Designing a nanobody against a Flavobacterium Hpt domain-containing protein

The starting design is a nanobody that rests its CDR2 and CDR3 loops on a largely helical face of an Hpt domain-containing protein from Flavobacterium sp. All structures here are models, and every effect on binding is a computational judgment of the modelled interface, not a measurement.

Target sequence: MAINYNLAKVFALADGDTDFVLKIARIFVEDVPKDLKELEKAIKQKKYEEAFLFAHKIKPSLELFGMLITHDDIILIESWAQLKGKRKEIAATFDSIKIQIGKAIKEIKKDYSIQ

Starting nanobody: EVQLVESGGGLVQPGGSLRLSCAASGRTYILKQMAWFRQAPGQEREFVAGIIITFGIKLYADSVRGRFTNSRDNSKNTLYLQMNSLRAEDTAVYYCAATPSYVSVKKIDDDKFDYWGQGTLVTVSS

The predicted pose of the binder on its target:
């Protein structure tokens, strides 16, 4: 069982369709890093609406993949964007999200033989 | 606290096309899946097309595959159904439905959906 993600919800959705599970895993690996890059860029530029948008877009993917701590951290990014916070207030939180997503992606690629 | 409003139904000839819209409002952020169902007179309500919101994964009943196209505009919280090559048997009231739960892609039953629109009538007739 993977340490940094959990596909129980994806397995329930797929209902025995292993090709569907692989499809979902590939989408996560491909799309979430792109959204995370846009989020990082928006935080650095203090583009609060964009930061909220990308954090909000990533959030359900984290919940679906059972990444509960990372999901809680992304909520902090949403709140920071709404309150128009200072970059130094959120930098450690964003770095944690980036590390946790990176670890999950590495495990998913290994577990599902994705390049 | 989710409201769904369908529109775009009407009378169309066989072989024609219609586009249905479903506008979602309220607590739409809780939604995991949306779907179109239809009910012809004297028949049970049946699944037509659906979408898994997180990644926009589209699902279709075998009877409509290749003729109907499901899509969603996230910025407007609106689900669309493009219906092409319409047939008499497509005549039904079409309902938009949504759920905060994940529903199996192999068994998409109407009792799994919590929120429903009022329906929009599609009539396919000469």
């Amino acid at each position: 069982m993977a340490i940094n993600y959990n596909l129980a919800k994806v397995f329930a959705l797929a209902d025995g369709d292993t090709d569907f599970v692989l499809k979902i895993a590939r989408i996560f690996v491909e799309d979430v890093p792109k959204d995370l890059k846009e989020l990082e860029k928006a935080i650095k530029q203090k583009k609060y609406e964009e930061a909220f948008l990308f954090a909000h877009k990533i959030k359900p993917s984290l919940e679906l993949f059972g990444m509960l701590i990372t999901h809680d951290d992304i909520i902090l990014i949403e709140s920071w964007a709404q309150l128009k916070g200072k970059r130094k207030e959120i930098a450690a939180t964003f770095d944690s999200i980036k590390i946790q997503i990176g670890k999950a992606i590495k495990e998913i690629k290994k577990d599902y033989s994705i390049q | 606290e989710v409201q769904l409003v369908e529109s775009g139904g009407g009378l169309v000839q066989p072989g024609g096309s219609l586009r249905l819209s479903c506008a979602a409002s309220g607590r739409t952020y809780i939604l995991k899946q949306m779907a179109w169902f239809r009910q012809a007179p004297g028949q049970e309500r049946e699944f037509v097309a659906g979408i898994i919101i997180t990644f926009g994964i589209k699902l279709y009943a075998d009877s409509v595959r290749g003729r109907f196209t499901n899509s969603r505009d996230n910025s407007k919280n609106t689900l669309y159904l493009q219906m092409n090559s319409l047939r008499a048997e497509d005549t039904a009231v079409y309902y938009c439905a949504a759920t905060p739960s994940y529903v199996s892609v192999k068994k998409i039953d109407d009792d799994k959906f919590d929120y429903w629109g009022q329906g929009t009538l599609v009539t396919v007739s000469s």

Residues are numbered sequentially along each chain, not by an antibody scheme. In CDR2, Ile52, Thr54, Phe55 and Ile57 cover a hydrophobic patch that includes the target's Phe20, Ile24, Ile27, Leu64 and Phe65. In CDR3, Tyr102 and Val105 flank the target's Leu13, while Ser104 and Lys106 reach its Asp15 and Asp17. Each variant is compared with the parent sequence, the best design up to that point. Mutated residues are always the nanobody's, and their partners are the target's.

What happens on changing Ile57 to Tyr, where the CDR2 isoleucine lies against Phe20, Ile24 and Ile27? The variant underperforms in silico. Tyrosine touches Phe20 and Lys23 but leaves both target isoleucines, suggesting that its long, flat side chain cannot settle into the same space.

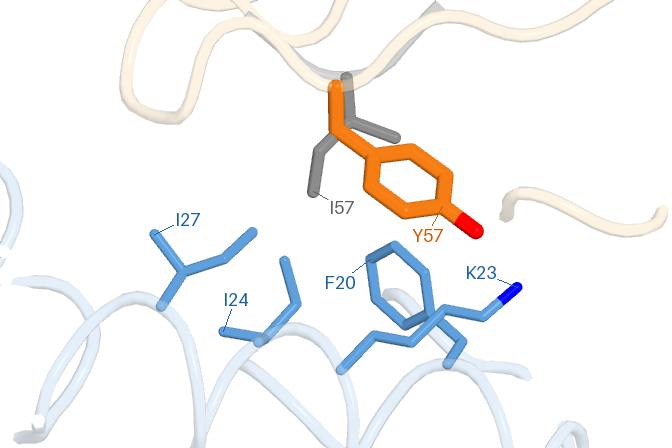
Ile57 to Tyr near Phe20, Lys23, Ile24 and Ile27, with the old side chain gray, the new one orange and target residues blue. Dashes in these pictures mark polar contacts in a single prediction; only those that persist from model to model count as bonds in the text.

In CDR3, Tyr102 contacts Leu13 and Leu64 and hydrogen-bonds to Glu63, so what does Tyr102 to Leu do? It gives a far poorer predicted binder, which cannot be placed reliably on the target. Leucine lacks both the ring and the hydroxyl, and either loss could matter.

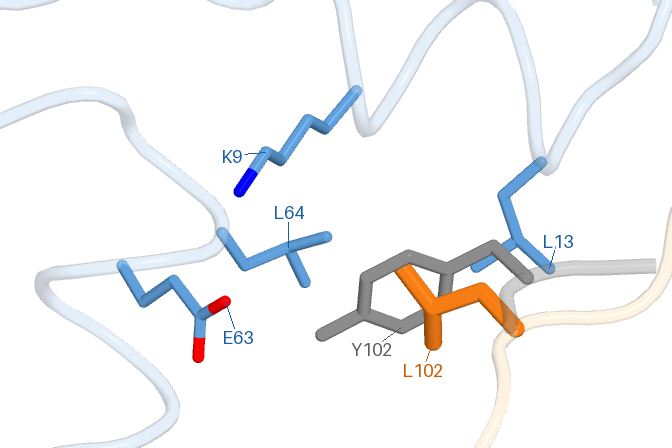
Tyr102 to Leu, shown with the target's Leu13, Glu63 and Leu64.

How about Ile57 to Leu, which swaps the residue on Phe20, Ile24 and Ile27 for its isomer? The mutation is computed to be unfavorable. Leucine keeps those partners, but the nanobody's Thr54 loses Leu64 and its Phe55 loses Phe28, while new contacts form elsewhere. The different branching may nudge the loop.

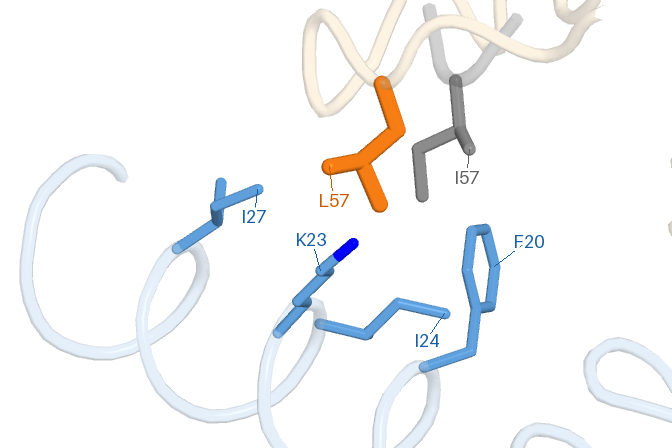
Ile57 to Leu among the target's Phe20, Ile24 and Ile27.

What comes of combining Lys32 to Asp with Val105 to Ile? Lys32, in CDR1, only grazes Glu63, while Val105 touches Leu13, Ala14 and Phe20 and forms a backbone hydrogen bond with Leu13. The predicted effect is negative. Asp32 brushes Pro60 and Ile105 adds Asp17, but the nanobody's Phe55 slips off Phe28 and Phe65. Neither mutation can be blamed separately.

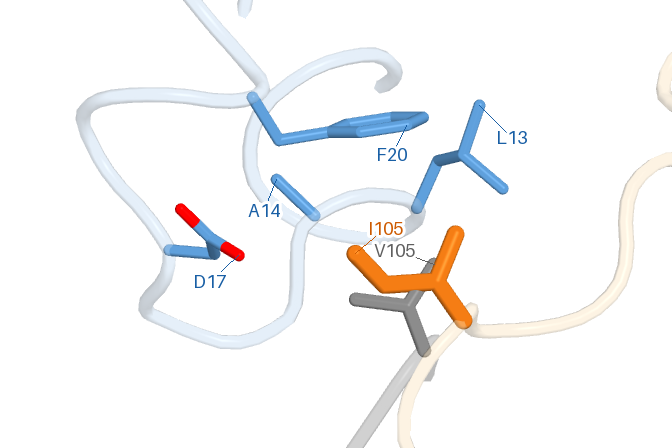
Val105 to Ile beside the target's Leu13, Ala14, Asp17 and Phe20.

Ser104 hydrogen-bonds to Asp15, so how does Ser104 to Thr fare? It is expected to hurt badly, and the modelled complex becomes uncertain. Threonine retains a hydroxyl, so the trouble may be its branch next to the backbone, which could crowd this part of CDR3.

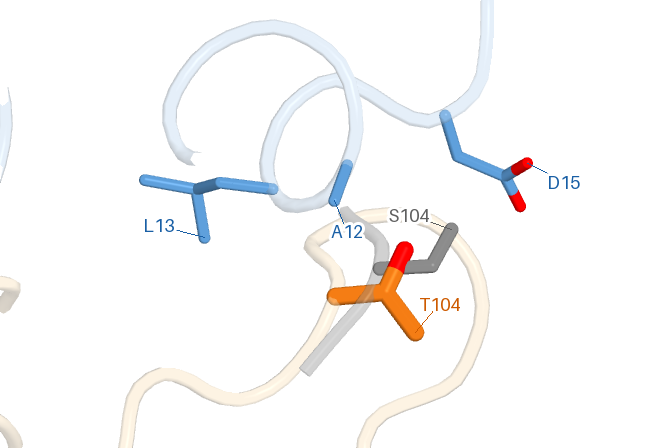
Ser104 to Thr near the target's Ala12, Leu13 and Asp15.

And Val103 to Gly, at a residue that only skims Leu13? This variant underperforms by a wide margin in silico, with no dependable binding arrangement. So faint a contact does not explain the loss. Glycine may loosen a loop whose neighboring residues need to be held in place.

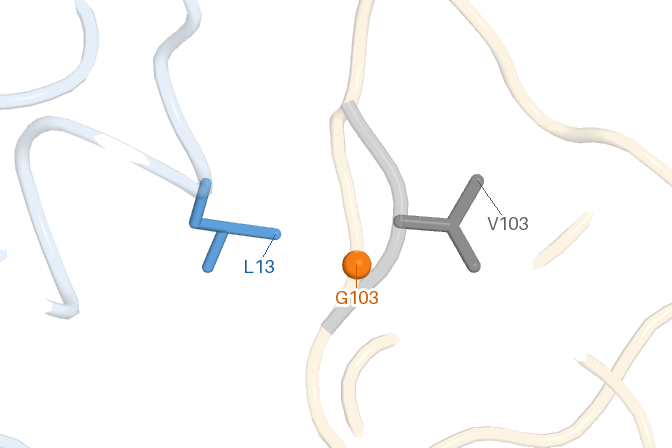
Val103 to Gly next to the target's Leu13.

What does Lys32 to Leu do, given the lysine's marginal contact with Glu63? The variant outperforms the parent sequence in silico and takes its place. Leu32 rests on Pro60, and the nanobody's Tyr29 now meets Phe52, Leu53 and His56, although its Thr54 and Phe55 give up some contacts. A nonpolar side chain probably suits the proline ring and helps seat CDR1.

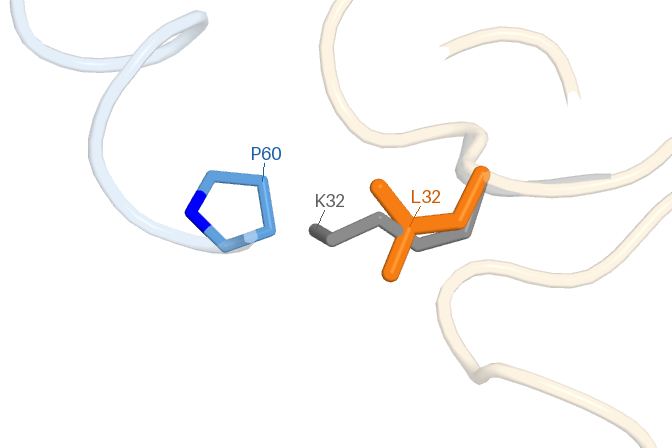
Lys32 to Leu at the target's Pro60, with the old binder laid onto the new pose.

Nearby, Ile30 makes only glancing contact with His56, so what follows from Ile30 to Val? The predicted effect is about neutral, and the parent sequence stays. Valine touches His56 just as lightly, so the missing carbon apparently contributes little.

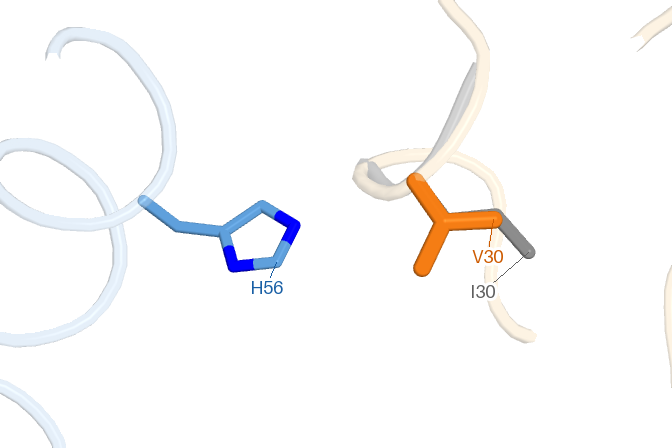
Ile30 to Val beside the target's His56.

Tyr102 now lies against Leu13, Pro60 and Leu64, without its earlier bond to Glu63. What is the effect of Tyr102 to Phe? It yields a far better predicted binder and becomes the parent sequence. The ring keeps the same partners, and the nanobody's Ser104 gains a hydrogen bond to the Ala12 backbone. Taken with the leucine variant, this suggests that the site favors an aromatic ring, and that an unpaired hydroxyl is costly in these nonpolar surroundings.

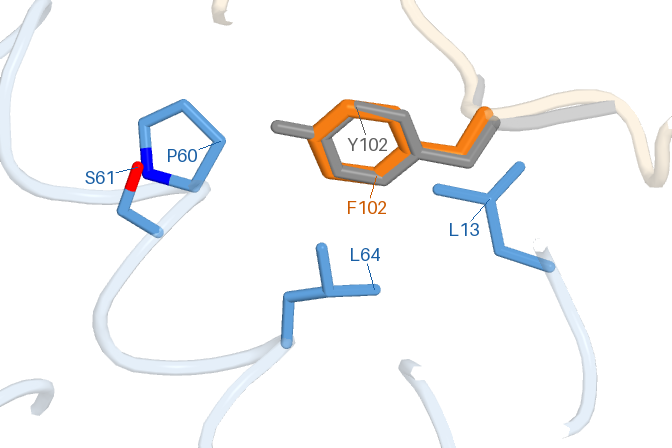
Tyr102 to Phe among the target's Leu13, Pro60 and Leu64.

How do Ser104 to Asn and Val105 to Phe behave together? At this stage the serine bonds to the Ala12 backbone, and the valine touches Ala14 and Phe20 while bonding to the Leu13 backbone. The pair is computed to be favorable, and both mutations are carried forward. Asn104 hydrogen-bonds to Asp15, Phe105 keeps the backbone bond and extends onto Leu13 and Ile24, and the nanobody's Lys106 forms a salt bridge with Asp17. Fuller hydrophobic coverage and better polar pairing could both contribute, but their shares cannot be separated.

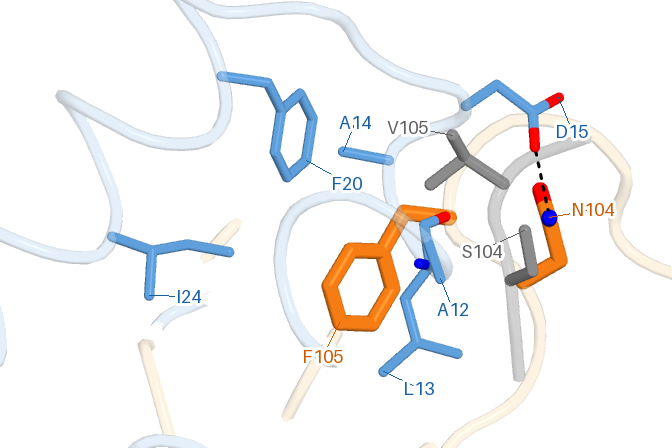
Ser104 to Asn and Val105 to Phe, with the target's Leu13, Asp15, Phe20 and Ile24.

Back in CDR2, Phe55 spans Ile24, Ile27, Leu64 and Phe65, so what does Phe55 to Ile bring? The predicted effect is strongly negative, and the nanobody's position on the target becomes doubtful. Isoleucine is hydrophobic too, but probably lacks the breadth to bridge these residues.

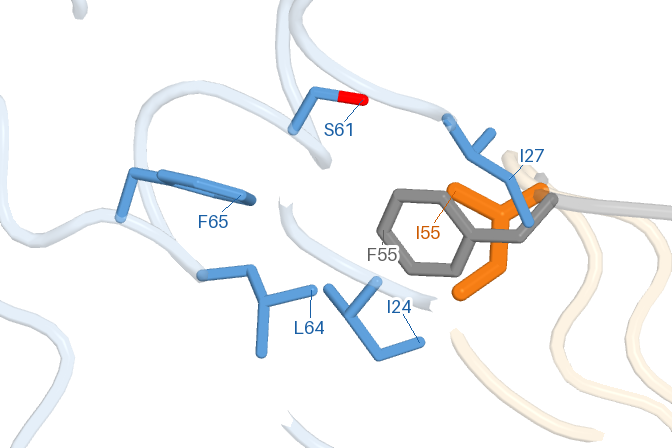
Phe55 to Ile amid the target's Ile24, Ile27, Leu64 and Phe65.

What if Tyr29 to Trp is paired with Ile57 to Val? The tyrosine lies on Phe52, Leu53 and His56, and the isoleucine on Phe20, Lys23, Ile24 and Ile27. The result is a poorer predicted binder. Trp29 keeps its partners, whereas Val57 loses Ile24 and Ile27, and the nanobody's Phe105 also leaves Ile24. That points toward the shorter valine, though the tryptophan is not tested alone.

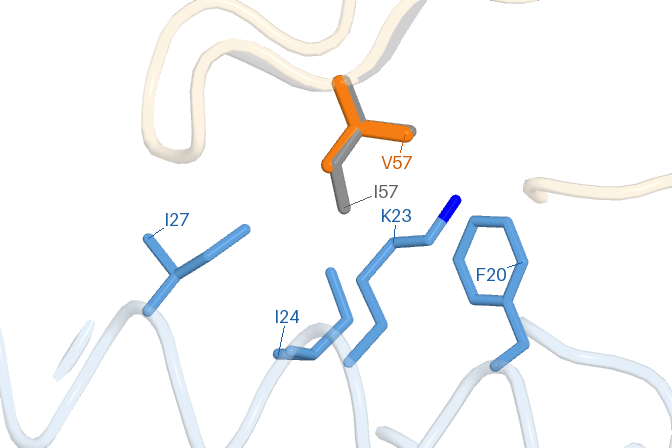
Ile57 to Val near the target's Phe20, Lys23, Ile24 and Ile27.

And Ile57 to Thr by itself, starting from those same isoleucine contacts? It is expected to hurt. Threonine retains only Phe20, and the nanobody's Phe105 again loses Ile24. A shorter, more polar side chain likely leaves the hydrophobic patch underfilled.

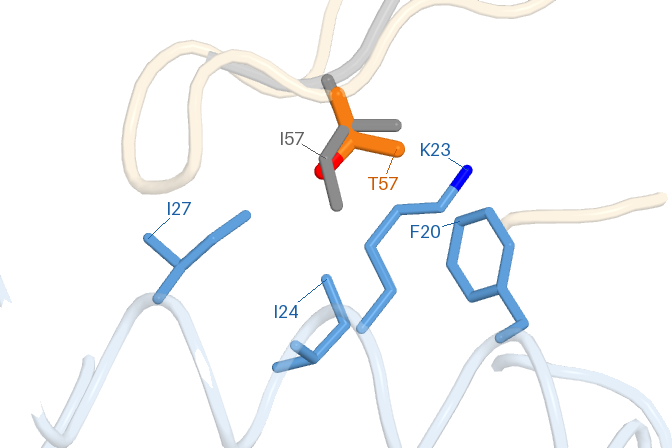
Ile57 to Thr, shown with the target's Phe20, Lys23, Ile24 and Ile27.

Thr54 now just grazes Ser61, while Phe105 covers Leu13, Ala14, Phe20 and Ile24. What do Thr54 to Ala and Phe105 to Trp do together? The variant underperforms severely in silico. Ala54 makes only faint contacts. Trp105 adds a hydrogen bond to the Ala14 backbone but no longer nestles against Leu13 or Ile24, and the nanobody's Lys106 loses its salt bridge with Asp17. Tryptophan may be too bulky here, although the alanine could share responsibility.

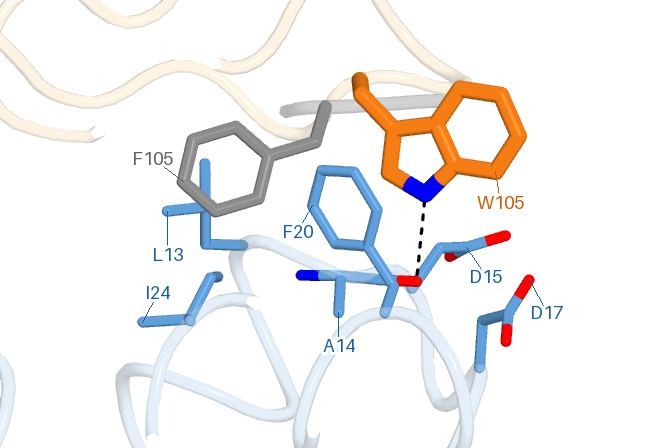
Phe105 to Trp beside the target's Leu13, Ala14, Phe20 and Ile24.

How does Phe55 to Val fare, replacing the ring that sits among Ile24, Ile27, Leu64 and Phe65? It is computed to be highly unfavorable, and no trustworthy complex emerges. Like isoleucine, valine presumably leaves empty much of the space that the ring occupies.

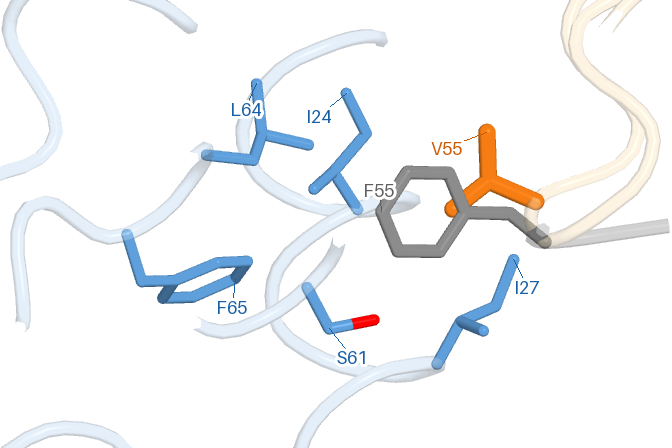
Phe55 to Val among the target's Ile24, Ile27, Leu64 and Phe65.

What about Ile57 to Asp, where the isoleucine touches Lys23 as well as Phe20, Ile24 and Ile27? This is a far poorer predicted binder, with its placement unresolved. The cost of burying a charge against hydrophobic residues probably outweighs any attraction to the lysine.

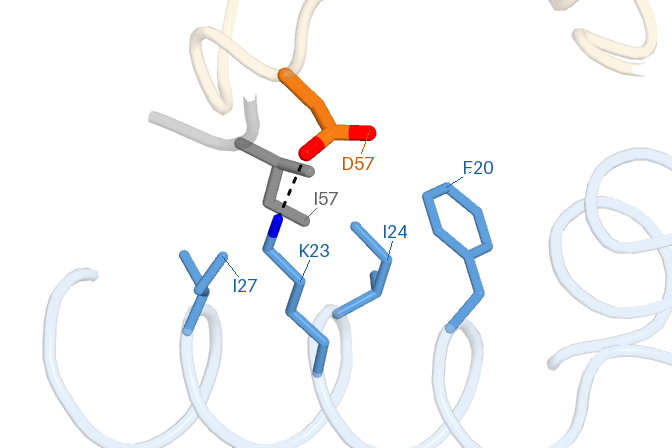
Ile57 to Asp near the target's Phe20, Lys23, Ile24 and Ile27.

Leu59, at the end of CDR2, leans on Phe20, so what happens with Leu59 to Tyr? The predicted effect is negative. Tyrosine finds no consistent partner, and despite gains elsewhere, the nanobody's Ile52 loses Phe20 and its Phe105 loses Ile24. The larger side chain may disturb the cluster around Phe20.

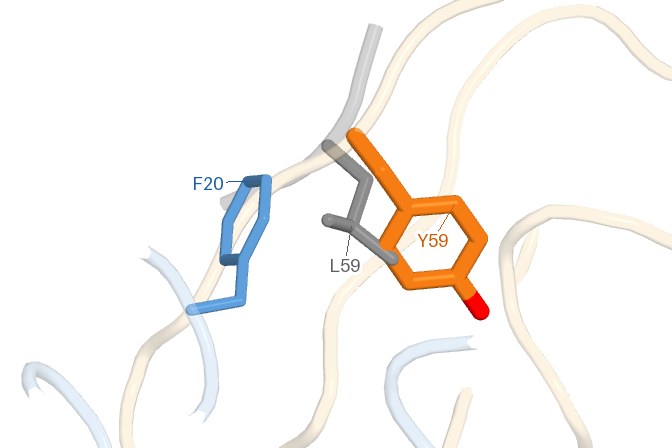
Leu59 to Tyr next to the target's Phe20.

What results from Phe55 to Met with Asn104 to Glu, when the ring contacts Ile24, Ile27, Leu64 and Phe65 and the asparagine bonds to Asp15? The pair is expected to hurt greatly, and the model offers no reliable arrangement. Methionine lacks the flat ring, and glutamate could repel Asp15, so either or both may be responsible.

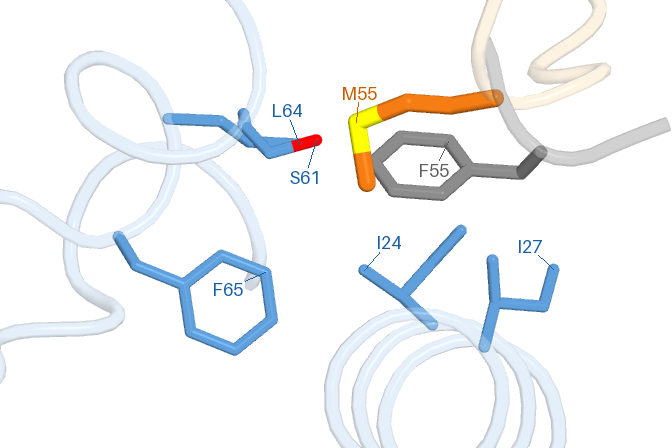
Phe55 to Met amid the target's Ile24, Ile27, Leu64 and Phe65.

The best design overall carries Lys32 to Leu, Tyr102 to Phe, Ser104 to Asn and Val105 to Phe. It is a far better predicted binder than the starting nanobody, and its interface is modelled with confidence.

Final nanobody: EVQLVESGGGLVQPGGSLRLSCAASGRTYILLQMAWFRQAPGQEREFVAGIIITFGIKLYADSVRGRFTNSRDNSKNTLYLQMNSLRAEDTAVYYCAATPSFVNFKKIDDDKFDYWGQGTLVTVSS

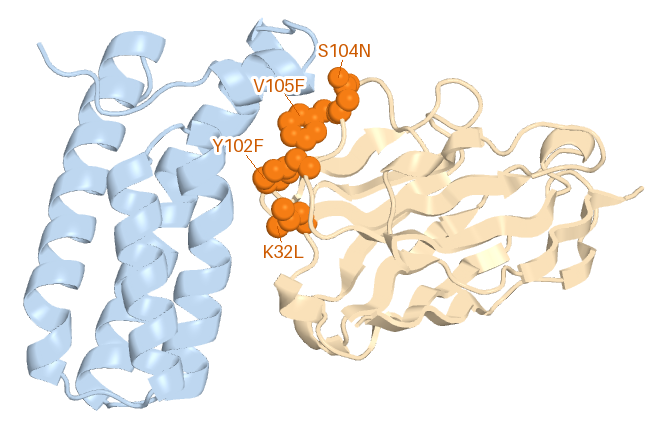
The whole final complex, with the target pale blue, the binder pale orange and the side chains that differ from the start as orange spheres.

What, then, does this target want from a binder? The predictions favor a closely fitted hydrophobic center. The nanobody's Phe55 bridges the target's Ile24, Ile27, Leu64 and Phe65, and its Phe102 covers Leu13, Pro60 and Leu64. Isoleucine is preferred at position 57 and leucine at 59, both against the target's Phe20. In CDR1, Leu32 suits the target's Pro60, while Tyr29 lies along Phe52, Leu53 and His56. In CDR3, Asn104 and Phe105 are favored as a pair, with Phe105 keeping the backbone bond to Leu13. The target's acidic Asp15 and Asp17 are met by hydrogen-bond donors and positive charges from Asn104, Lys106 and Lys107.

The predictions argue against removing the ring at nanobody positions 55 or 102, against shortening, enlarging or charging Ile57, and against tyrosine at 59, glycine at 103 or threonine at 104. Glutamate at 104 and tryptophan at 105 are also suspect, though each appears only alongside another mutation. Across this face, the models favor side chains that match the shape of their site, and being hydrophobic is not enough.